The binder covers a largely helical surface of ribosomal protein L7/L12 from Vibrionaceae, where aliphatic side chains lie among lysines, a glutamine and acidic residues.

The target sequence, which may be one domain of the protein, is: MQKSQLIAEQKFNVLLTAADGKKVDIIQAVKDATGLSLIESKSVVENLPAVLREKLPKAEAETLEKALEAAGAAVEIKPVQ

The starting design, a 79-residue minibinder, is: SNEEIIEEAERIIKELKYLKKKGYDEEDIIELGRKKVEEMARKFGGDEEMWEYIKQLANIADSVDDIVQVFEHLIRKLQ

Predicted structure:
């Protein structure tokens, strides 16, 4: 097997770092991303920074980042060790 | 109809923004927006799950901008 095929796929955490945009839209995006209730999602948005999802494939992390940024959130994607 | 709901939501957005611009009390404007959601749910009916969700969004609003976003969300959902 090639050396690259023995290396585990890199996973990423998605962090919400700021929510200065459209607050209701950001809360809805957090709810969709996490499965939390609406009230729980509001609490997350009000207590930033917060880890929203962990150990995602790169493509999923980027899709979530784009959805959150479209709602007006600031997002960071960090590789998991 | 969805068109009638959208037209009413657009009218309400304009009213809420106007009241904010004129310096009306913010909590009074938010409460007006919440009442408008309740009135629309009764007037138009239909998808009960949608209206319950829209009411929940209105209840978490903390600013005029928030309550305006609730009506913008409703419009997007129906387009």
């Amino acid at each position: 097997m090639q050396k690259s095929q023995l290396i585990a796929e890199q996973k990423f955490n998605v962090l919400l770092t700021a929510a200065d945009g459209k607050k209701v839209d950001i809360i809805q995006a957090v709810k969709d991303a996490t499965g939390l209730s609406l009230i729980e999602s509001k609490s997350v948005v009000e207590n930033l920074p917060a880890v929203l999802r962990e150990k995602l494939p790169k493509a999923e992390a980027e899709t979530l980042e784009k959805a959150l940024e479209a709602a007006g959130a600031a997002v960071e994607i960090k590789p998991v060790q | 109809s969805n068109e009638e709901i959208i037209e009413e939501a657009e009218r309400i957005i304009k009213e809420l923004k106007y009241l904010k611009k004129k310096g009306y009390d913010e909590e009074d404007i938010i409460e007006l927006g919440r009442k408008k959601v309740e009135e629309m749910a009764r007037k138009f009916g239909g998808d009960e799950e949608m209206w319950e969700y829209i009411k929940q969004l209105a209840n978490i609003a903390d600013s005029v901008d928030d309550i305006v976003q609730v009506f913008e969300h409703l419009i997007r959902k129906l387009q």

All structures and outcomes here are computed by a structural model, so they are plausible but untested by measurement. Each round applies one or more swaps to the reference, the best design so far, beginning with the starting design.

## Round 1: position 60

The swap is valine in place of Ile60, in the binder's third helix, and predicted binding is weakened relative to the reference. Valine keeps the branched shape but is a carbon shorter. Neither design has a reliable placement on the target, so contacts cannot explain the loss. The swap is dropped.

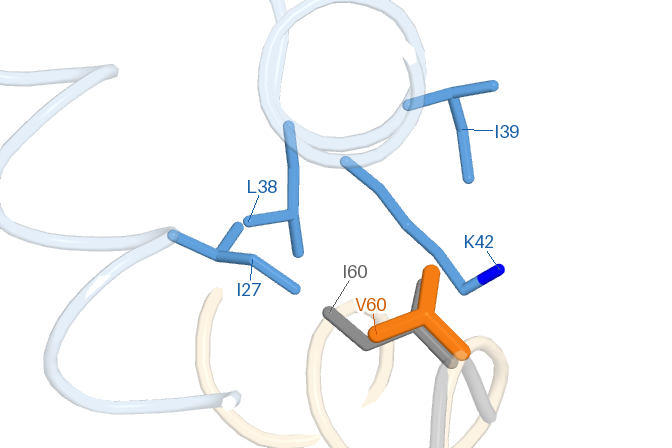
Valine in place of Ile60, with the old side chain gray, the new one orange, and target residues Ile27, Leu38, Ile39 and Lys42 blue. Dashes in these pictures mark polar contacts in a single prediction; some don't hold up in repeat predictions, and the text doesn't count them.

## Round 2: position 62

Tyrosine in place of Asp62, in a binder loop, produces looser predicted binding than the reference. A small acid gives way to a large neutral ring, but the binding geometry remains uncertain and the cause is unclear. Asp62 stays.

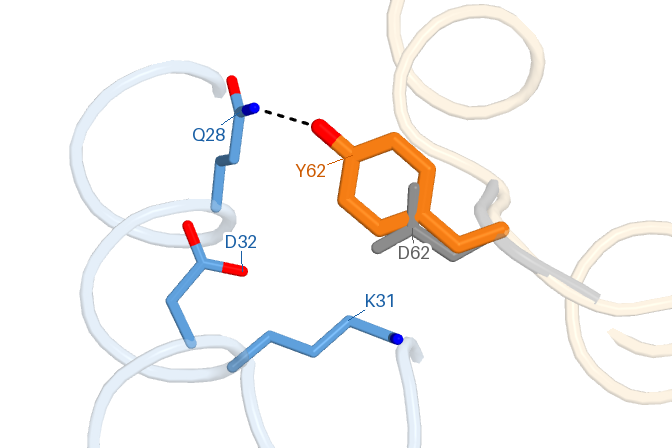
Tyrosine in place of Asp62, with the old binder overlaid on the new pose and target Gln28, Lys31 and Asp32 shown.

## Round 3: position 76

With leucine in place of Arg76, in the fourth helix, the design is expected to be an inferior binder. The swap removes a positive charge, though without a dependable pose no lost partner can be named. Arg76 is kept.

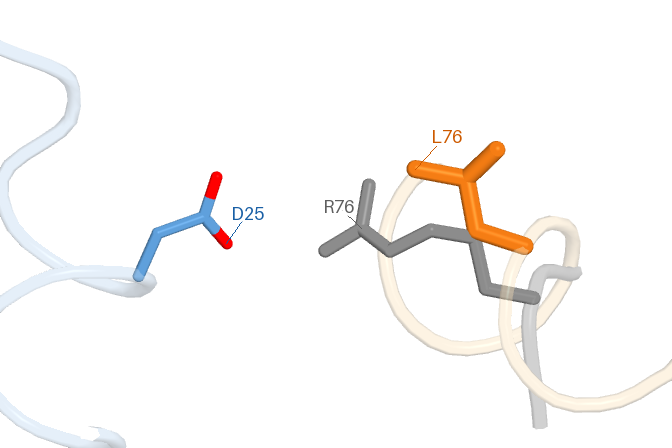
Leucine in place of Arg76, shown with target Asp25.

## Round 4: position 56

Assessed with methionine in place of Gln56, the binder is predicted to underperform the reference. This third-helix side chain becomes less polar at a similar length, and the binder still finds no clear seat on the target. The reference stands.

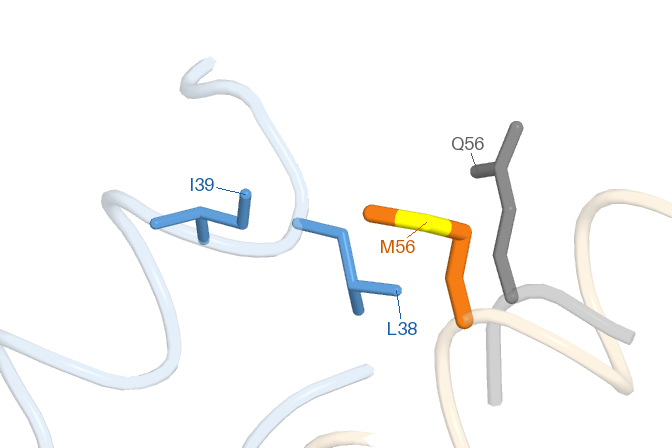
Methionine in place of Gln56, shown with target Leu38 and Ile39.

## Round 5: positions 60, 62 and 76

This mutant carries threonine in place of Ile60, arginine in place of Asp62 and glutamate in place of Arg76; its computed target binding is diminished. Two charges reverse and a hydrophobic position turns polar, but the unresolved pose gives no way to divide the blame. None is retained.

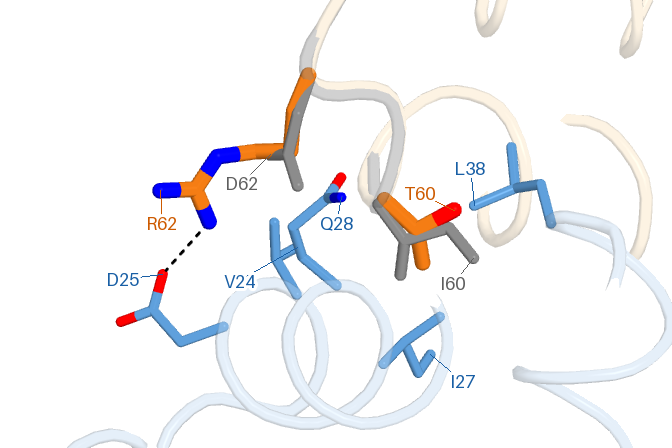
Threonine in place of Ile60 and arginine in place of Asp62, with the old binder overlaid on the new pose beside target Val24, Asp25, Ile27, Gln28 and Leu38.

## Round 6: positions 62, 66 and 76

The swaps are tyrosine in place of Asp62, glutamate in place of Asp66 and leucine in place of Arg76, and modelled binding is weakened. The tyrosine and leucine each lose alone, and combining them with a longer acid in the fourth helix does not rescue them. The placement stays uncertain, and the starting design remains the reference.

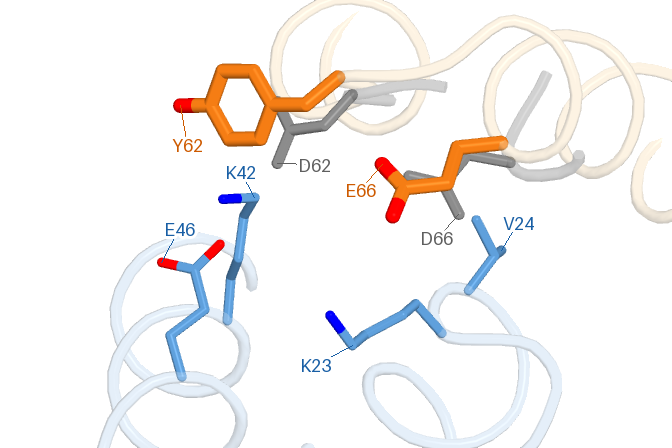
Tyrosine in place of Asp62 and glutamate in place of Asp66, shown with target Lys23, Val24, Lys42 and Glu46.

## Round 7: position 73

Phenylalanine in place of His73, in the fourth helix, produces tighter predicted binding than the reference. The binder now takes a well-defined position, with the new ring resting against target Gln28. A nonpolar ring probably costs less to bury than histidine, whose nitrogens need water or hydrogen-bond partners.

In this pose, binder Tyr53 and Leu57 lie against target Gln28 and Leu38, while binder Asp62 and Arg76 form salt bridges to the target. This design becomes the reference.

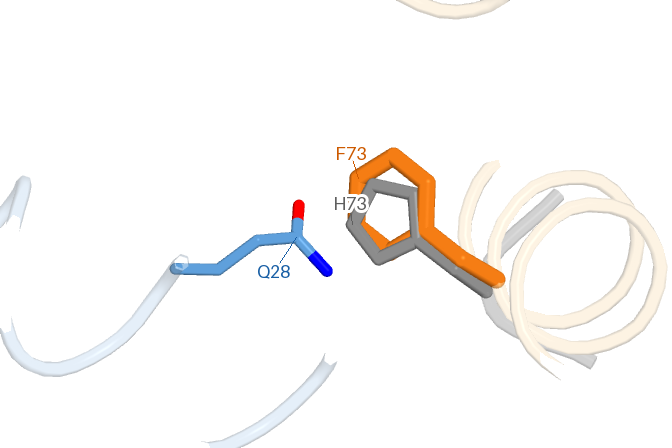
Phenylalanine in place of His73, shown with target Gln28.

## Round 8: positions 57, 62 and 73

With methionine in place of Leu57, glutamate in place of Asp62 and arginine in place of Phe73, the design is predicted to be a far inferior binder. In the reference, Leu57 and Phe73 both meet target Gln28, and Asp62 pairs with target Lys23 and Lys42 despite the like charge of nearby target Glu46. The variant has no settled pose. Losing Phe73 is a likely contributor, given round 7, but is not isolated here. All three swaps are dropped.

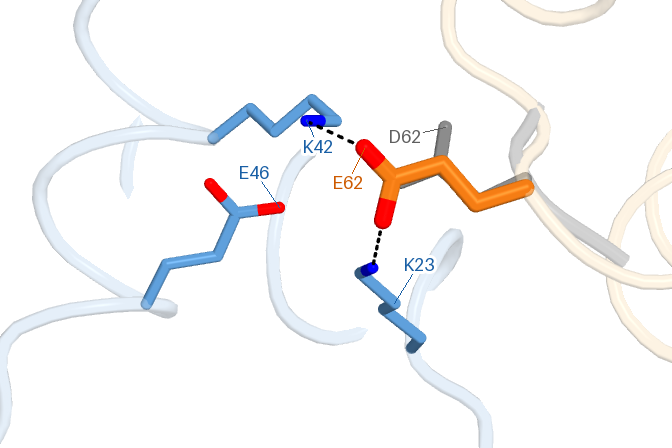
Glutamate in place of Asp62, shown with target Lys23, Lys42 and Glu46.

## Round 9: position 57

Assessed with tyrosine in place of Leu57, the binder falls far below the reference in predicted binding. Leucine reaches from the third helix to target Gln28 and Leu38, whereas the tyrosine variant cannot be placed reliably. The phenol ring may be too bulky or too polar for this space. Leu57 stays.

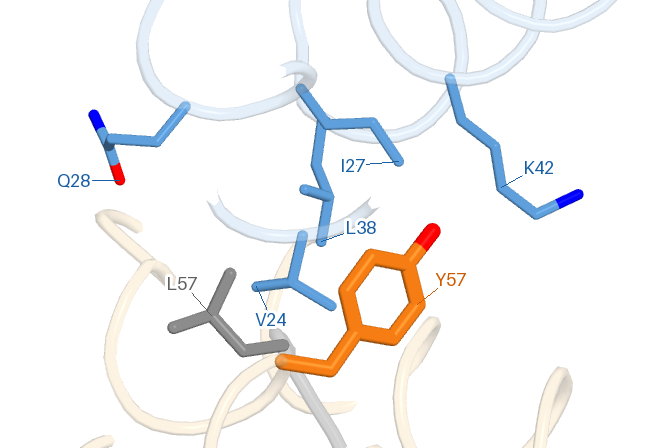
Tyrosine in place of Leu57, shown with target Val24, Ile27, Gln28, Leu38 and Lys42.

## Round 10: positions 53, 66 and 72

This mutant has tryptophan in place of Tyr53, glutamine in place of Asp66 and glutamine in place of Glu72; expected binding is greatly diminished. Tyr53, in the third helix, hydrogen-bonds to target Gln28 and lies against target Leu38. Asp66 contacts target Val24, and Glu72 only grazes target Lys22. The swaps leave the pose uncertain, perhaps because the larger indole fits poorly, though any of them could contribute. The reference is unchanged.

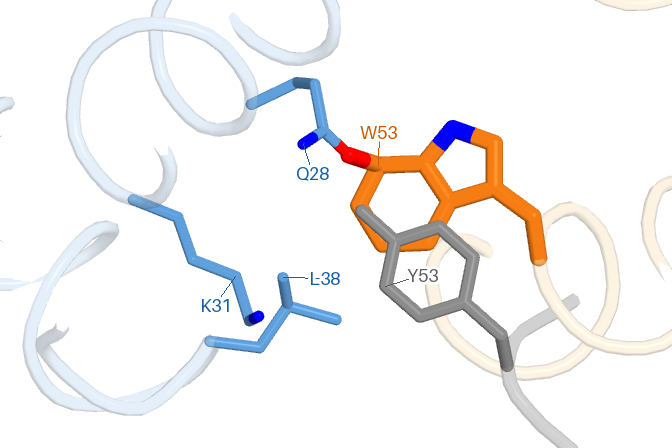
Tryptophan in place of Tyr53, shown with target Gln28, Lys31 and Leu38.

## Round 11: position 76

The swap is asparagine in place of Arg76, and predicted binding is sharply weakened. Arginine forms a salt bridge with target Asp25, which short, neutral asparagine cannot reproduce, and the whole placement becomes doubtful. This suggests that the charge pair helps anchor the fourth helix. Arg76 is kept.

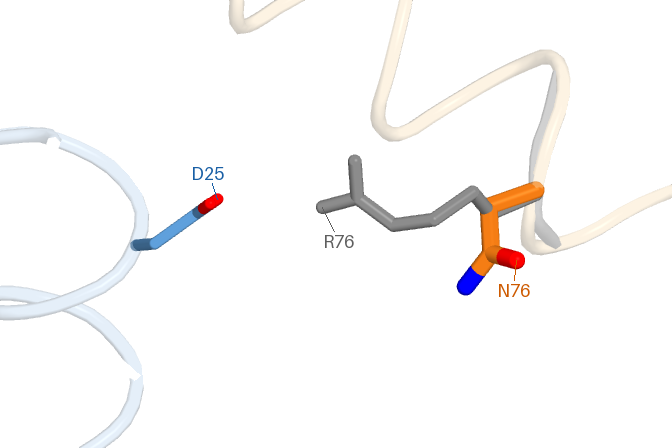
Asparagine in place of Arg76, with the variant overlaid on the earlier pose and target Asp25 shown.

## Round 12: positions 56, 66 and 73

Tryptophan in place of Gln56, glutamate in place of Asp66 and histidine in place of Phe73 together produce much looser modelled binding. In the reference, Gln56 merely brushes target Leu38, while Asp66 and Phe73 sit against target Val24 and Gln28 respectively. Like the earlier His73 designs, this one lacks a clear pose, although the other swaps may share the blame. None is carried forward.

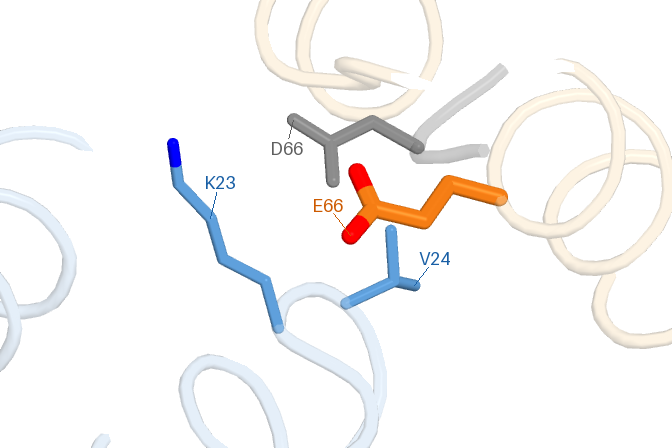
Glutamate in place of Asp66, shown with target Lys23 and Val24.

## Round 13: positions 53, 57 and 66

With arginine in place of Tyr53, glutamate in place of Leu57 and valine in place of Asp66, the design is expected to be a much poorer binder. Both residues that covered target Gln28 and Leu38 become charged, and no trustworthy pose remains. Burying charge against a leucine is probably costly, and could mask whatever valine does near target Val24. The reference holds.

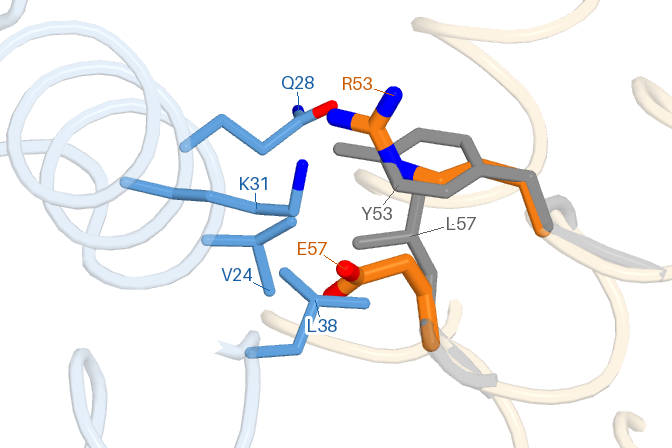
Arginine in place of Tyr53 and glutamate in place of Leu57, overlaid on the earlier pose with target Val24, Gln28, Lys31 and Leu38.

## Round 14: position 66

Assessed with phenylalanine in place of Asp66, the binder is predicted to outperform the reference. Aspartate touches only target Val24, whereas the ring also reaches target Ile27 and Lys42. The gain plausibly comes from covering nonpolar surface without burying a charge.

The neighbors adjust too. Binder Leu57 trades target Gln28 for Val24, and binder Ile60 gains target Leu38 and Ile39 while giving up Ile27 and a backbone hydrogen bond with Lys42. Phe66 joins the reference.

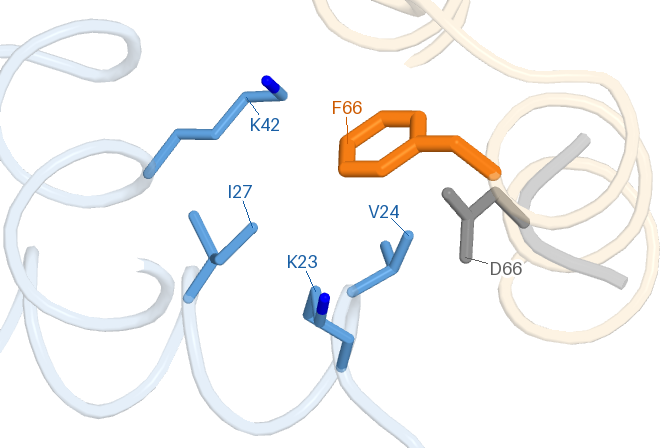
Phenylalanine in place of Asp66, shown with target Lys23, Val24, Ile27 and Lys42.

## Round 15: positions 53, 57 and 69

This mutant carries phenylalanine in place of Tyr53, isoleucine in place of Leu57 and glutamate in place of Gln69; computed binding is enhanced. Phe53 loses the hydrogen bond to target Gln28 but keeps its packing and adds target Val24. Ile57 retains target Val24 and Leu38 and adds Ile27.

In the fourth helix, Gln69 hydrogen-bonds to the target backbone at Gly21, Lys23 and Val24. Glu69 keeps only the Lys23 bond, lies against target Lys22 and Val24, and brings its charge near target Asp25. Better hydrophobic packing may outweigh these polar costs, but no single swap can be credited. All three enter the reference.

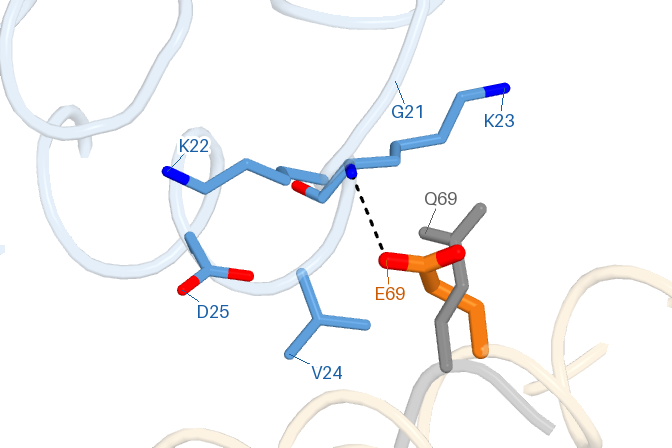
Glutamate in place of Gln69, shown with target Gly21, Lys22, Lys23, Val24 and Asp25.

## Round 16: positions 53, 73 and 76

The swaps are glutamate in place of Phe53, histidine in place of Phe73 and lysine in place of Arg76, and predicted binding is greatly weakened. Glu53 leaves target Val24 and Leu38 and hardly reaches Gln28. His73 keeps target Val24 and hydrogen-bonds to Asp25 but loses Gln28. Lys76 preserves the salt bridge to target Asp25 without arginine's packing against Lys22.

Elsewhere, binder Ile57 and Phe66 lose target Ile27 and Lys23 respectively. Binder Glu69 gains a hydrogen bond to the target's Val24 backbone, and Glu72 a salt bridge to target Lys22. The new polar contacts apparently cannot repay the lost packing, and the swaps are dropped.

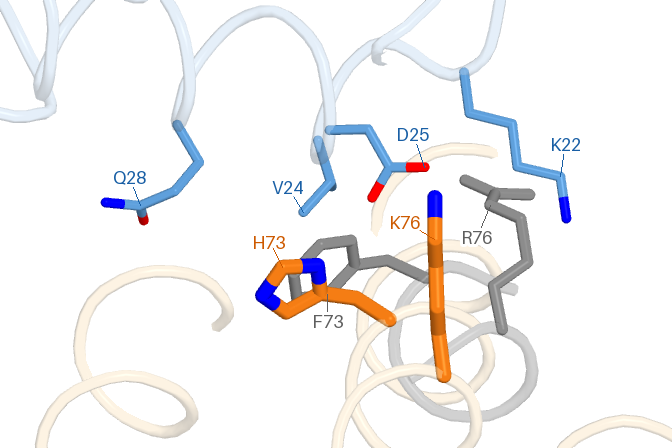
Histidine in place of Phe73 and lysine in place of Arg76, shown with target Lys22, Val24, Asp25 and Gln28.

## Round 17: position 53

Leucine in place of Phe53 produces looser predicted binding than the reference. The ring spans target Val24, Gln28 and Leu38, while leucine reaches only Gln28, and binder Ile57 slips off target Ile27. Hydrophobicity alone seems insufficient without the ring's reach. Phe53 stays.

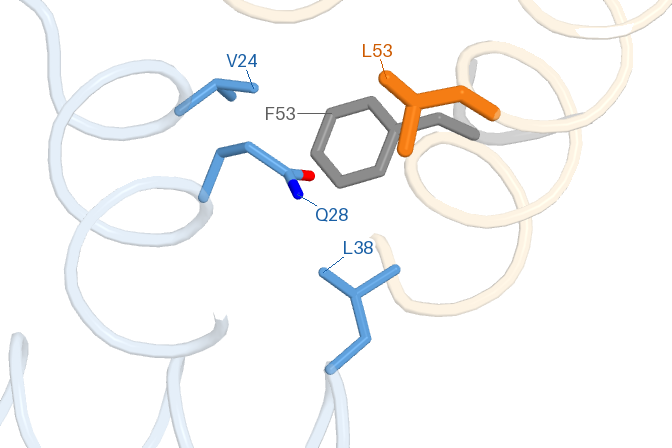
Leucine in place of Phe53, shown with target Val24, Gln28 and Leu38.

## The best design and what the target favors

The round 15 design is the best overall, with a confidently modelled interface and far better predicted binding than the start. It carries Phe53, Ile57, Phe66, Glu69 and Phe73 as its changes.

Its sequence is: SNEEIIEEAERIIKELKYLKKKGYDEEDIIELGRKKVEEMARKFGGDEEMWEFIKQIANIADSVDFIVEVFEFLIRKLQ

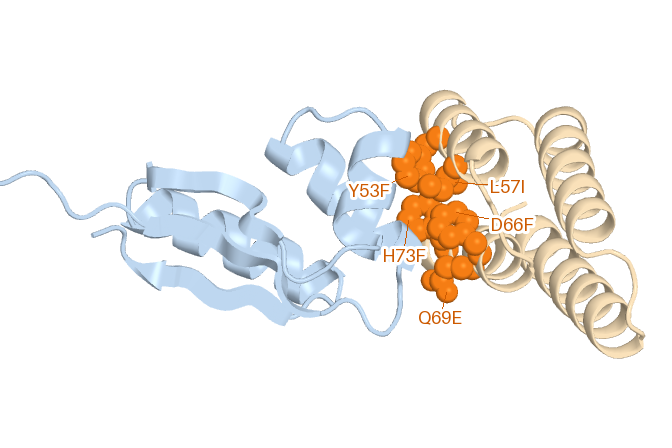
The final complex, with the target pale blue, the binder pale orange and side chains that differ from the start as orange spheres.

The predictions favor a hydrophobic face on the binder's third and fourth helices, covering target Val24, Ile27, Gln28 and Leu38. Phenylalanine at binder positions 66 and 73 has the clearest support, since each helps as a single swap. Position 53 prefers phenylalanine to leucine, position 57 suits a branched aliphatic side chain, and Ile60 extends the packing to target Ile39 and Lys42.

Around that face, they favor keeping complementary charges: binder Arg76 against target Asp25, and binder Asp62 against target Lys42. Binder Glu69 engages the target backbone, though its own contribution is untested.

They argue against histidine at 73, tyrosine at 57 or 62, and a neutral residue at 76. Charges at 53, 57 or 73 also look unfavorable, although these appear only in combined swaps, as does the losing trade of aromatic packing for extra polar contacts.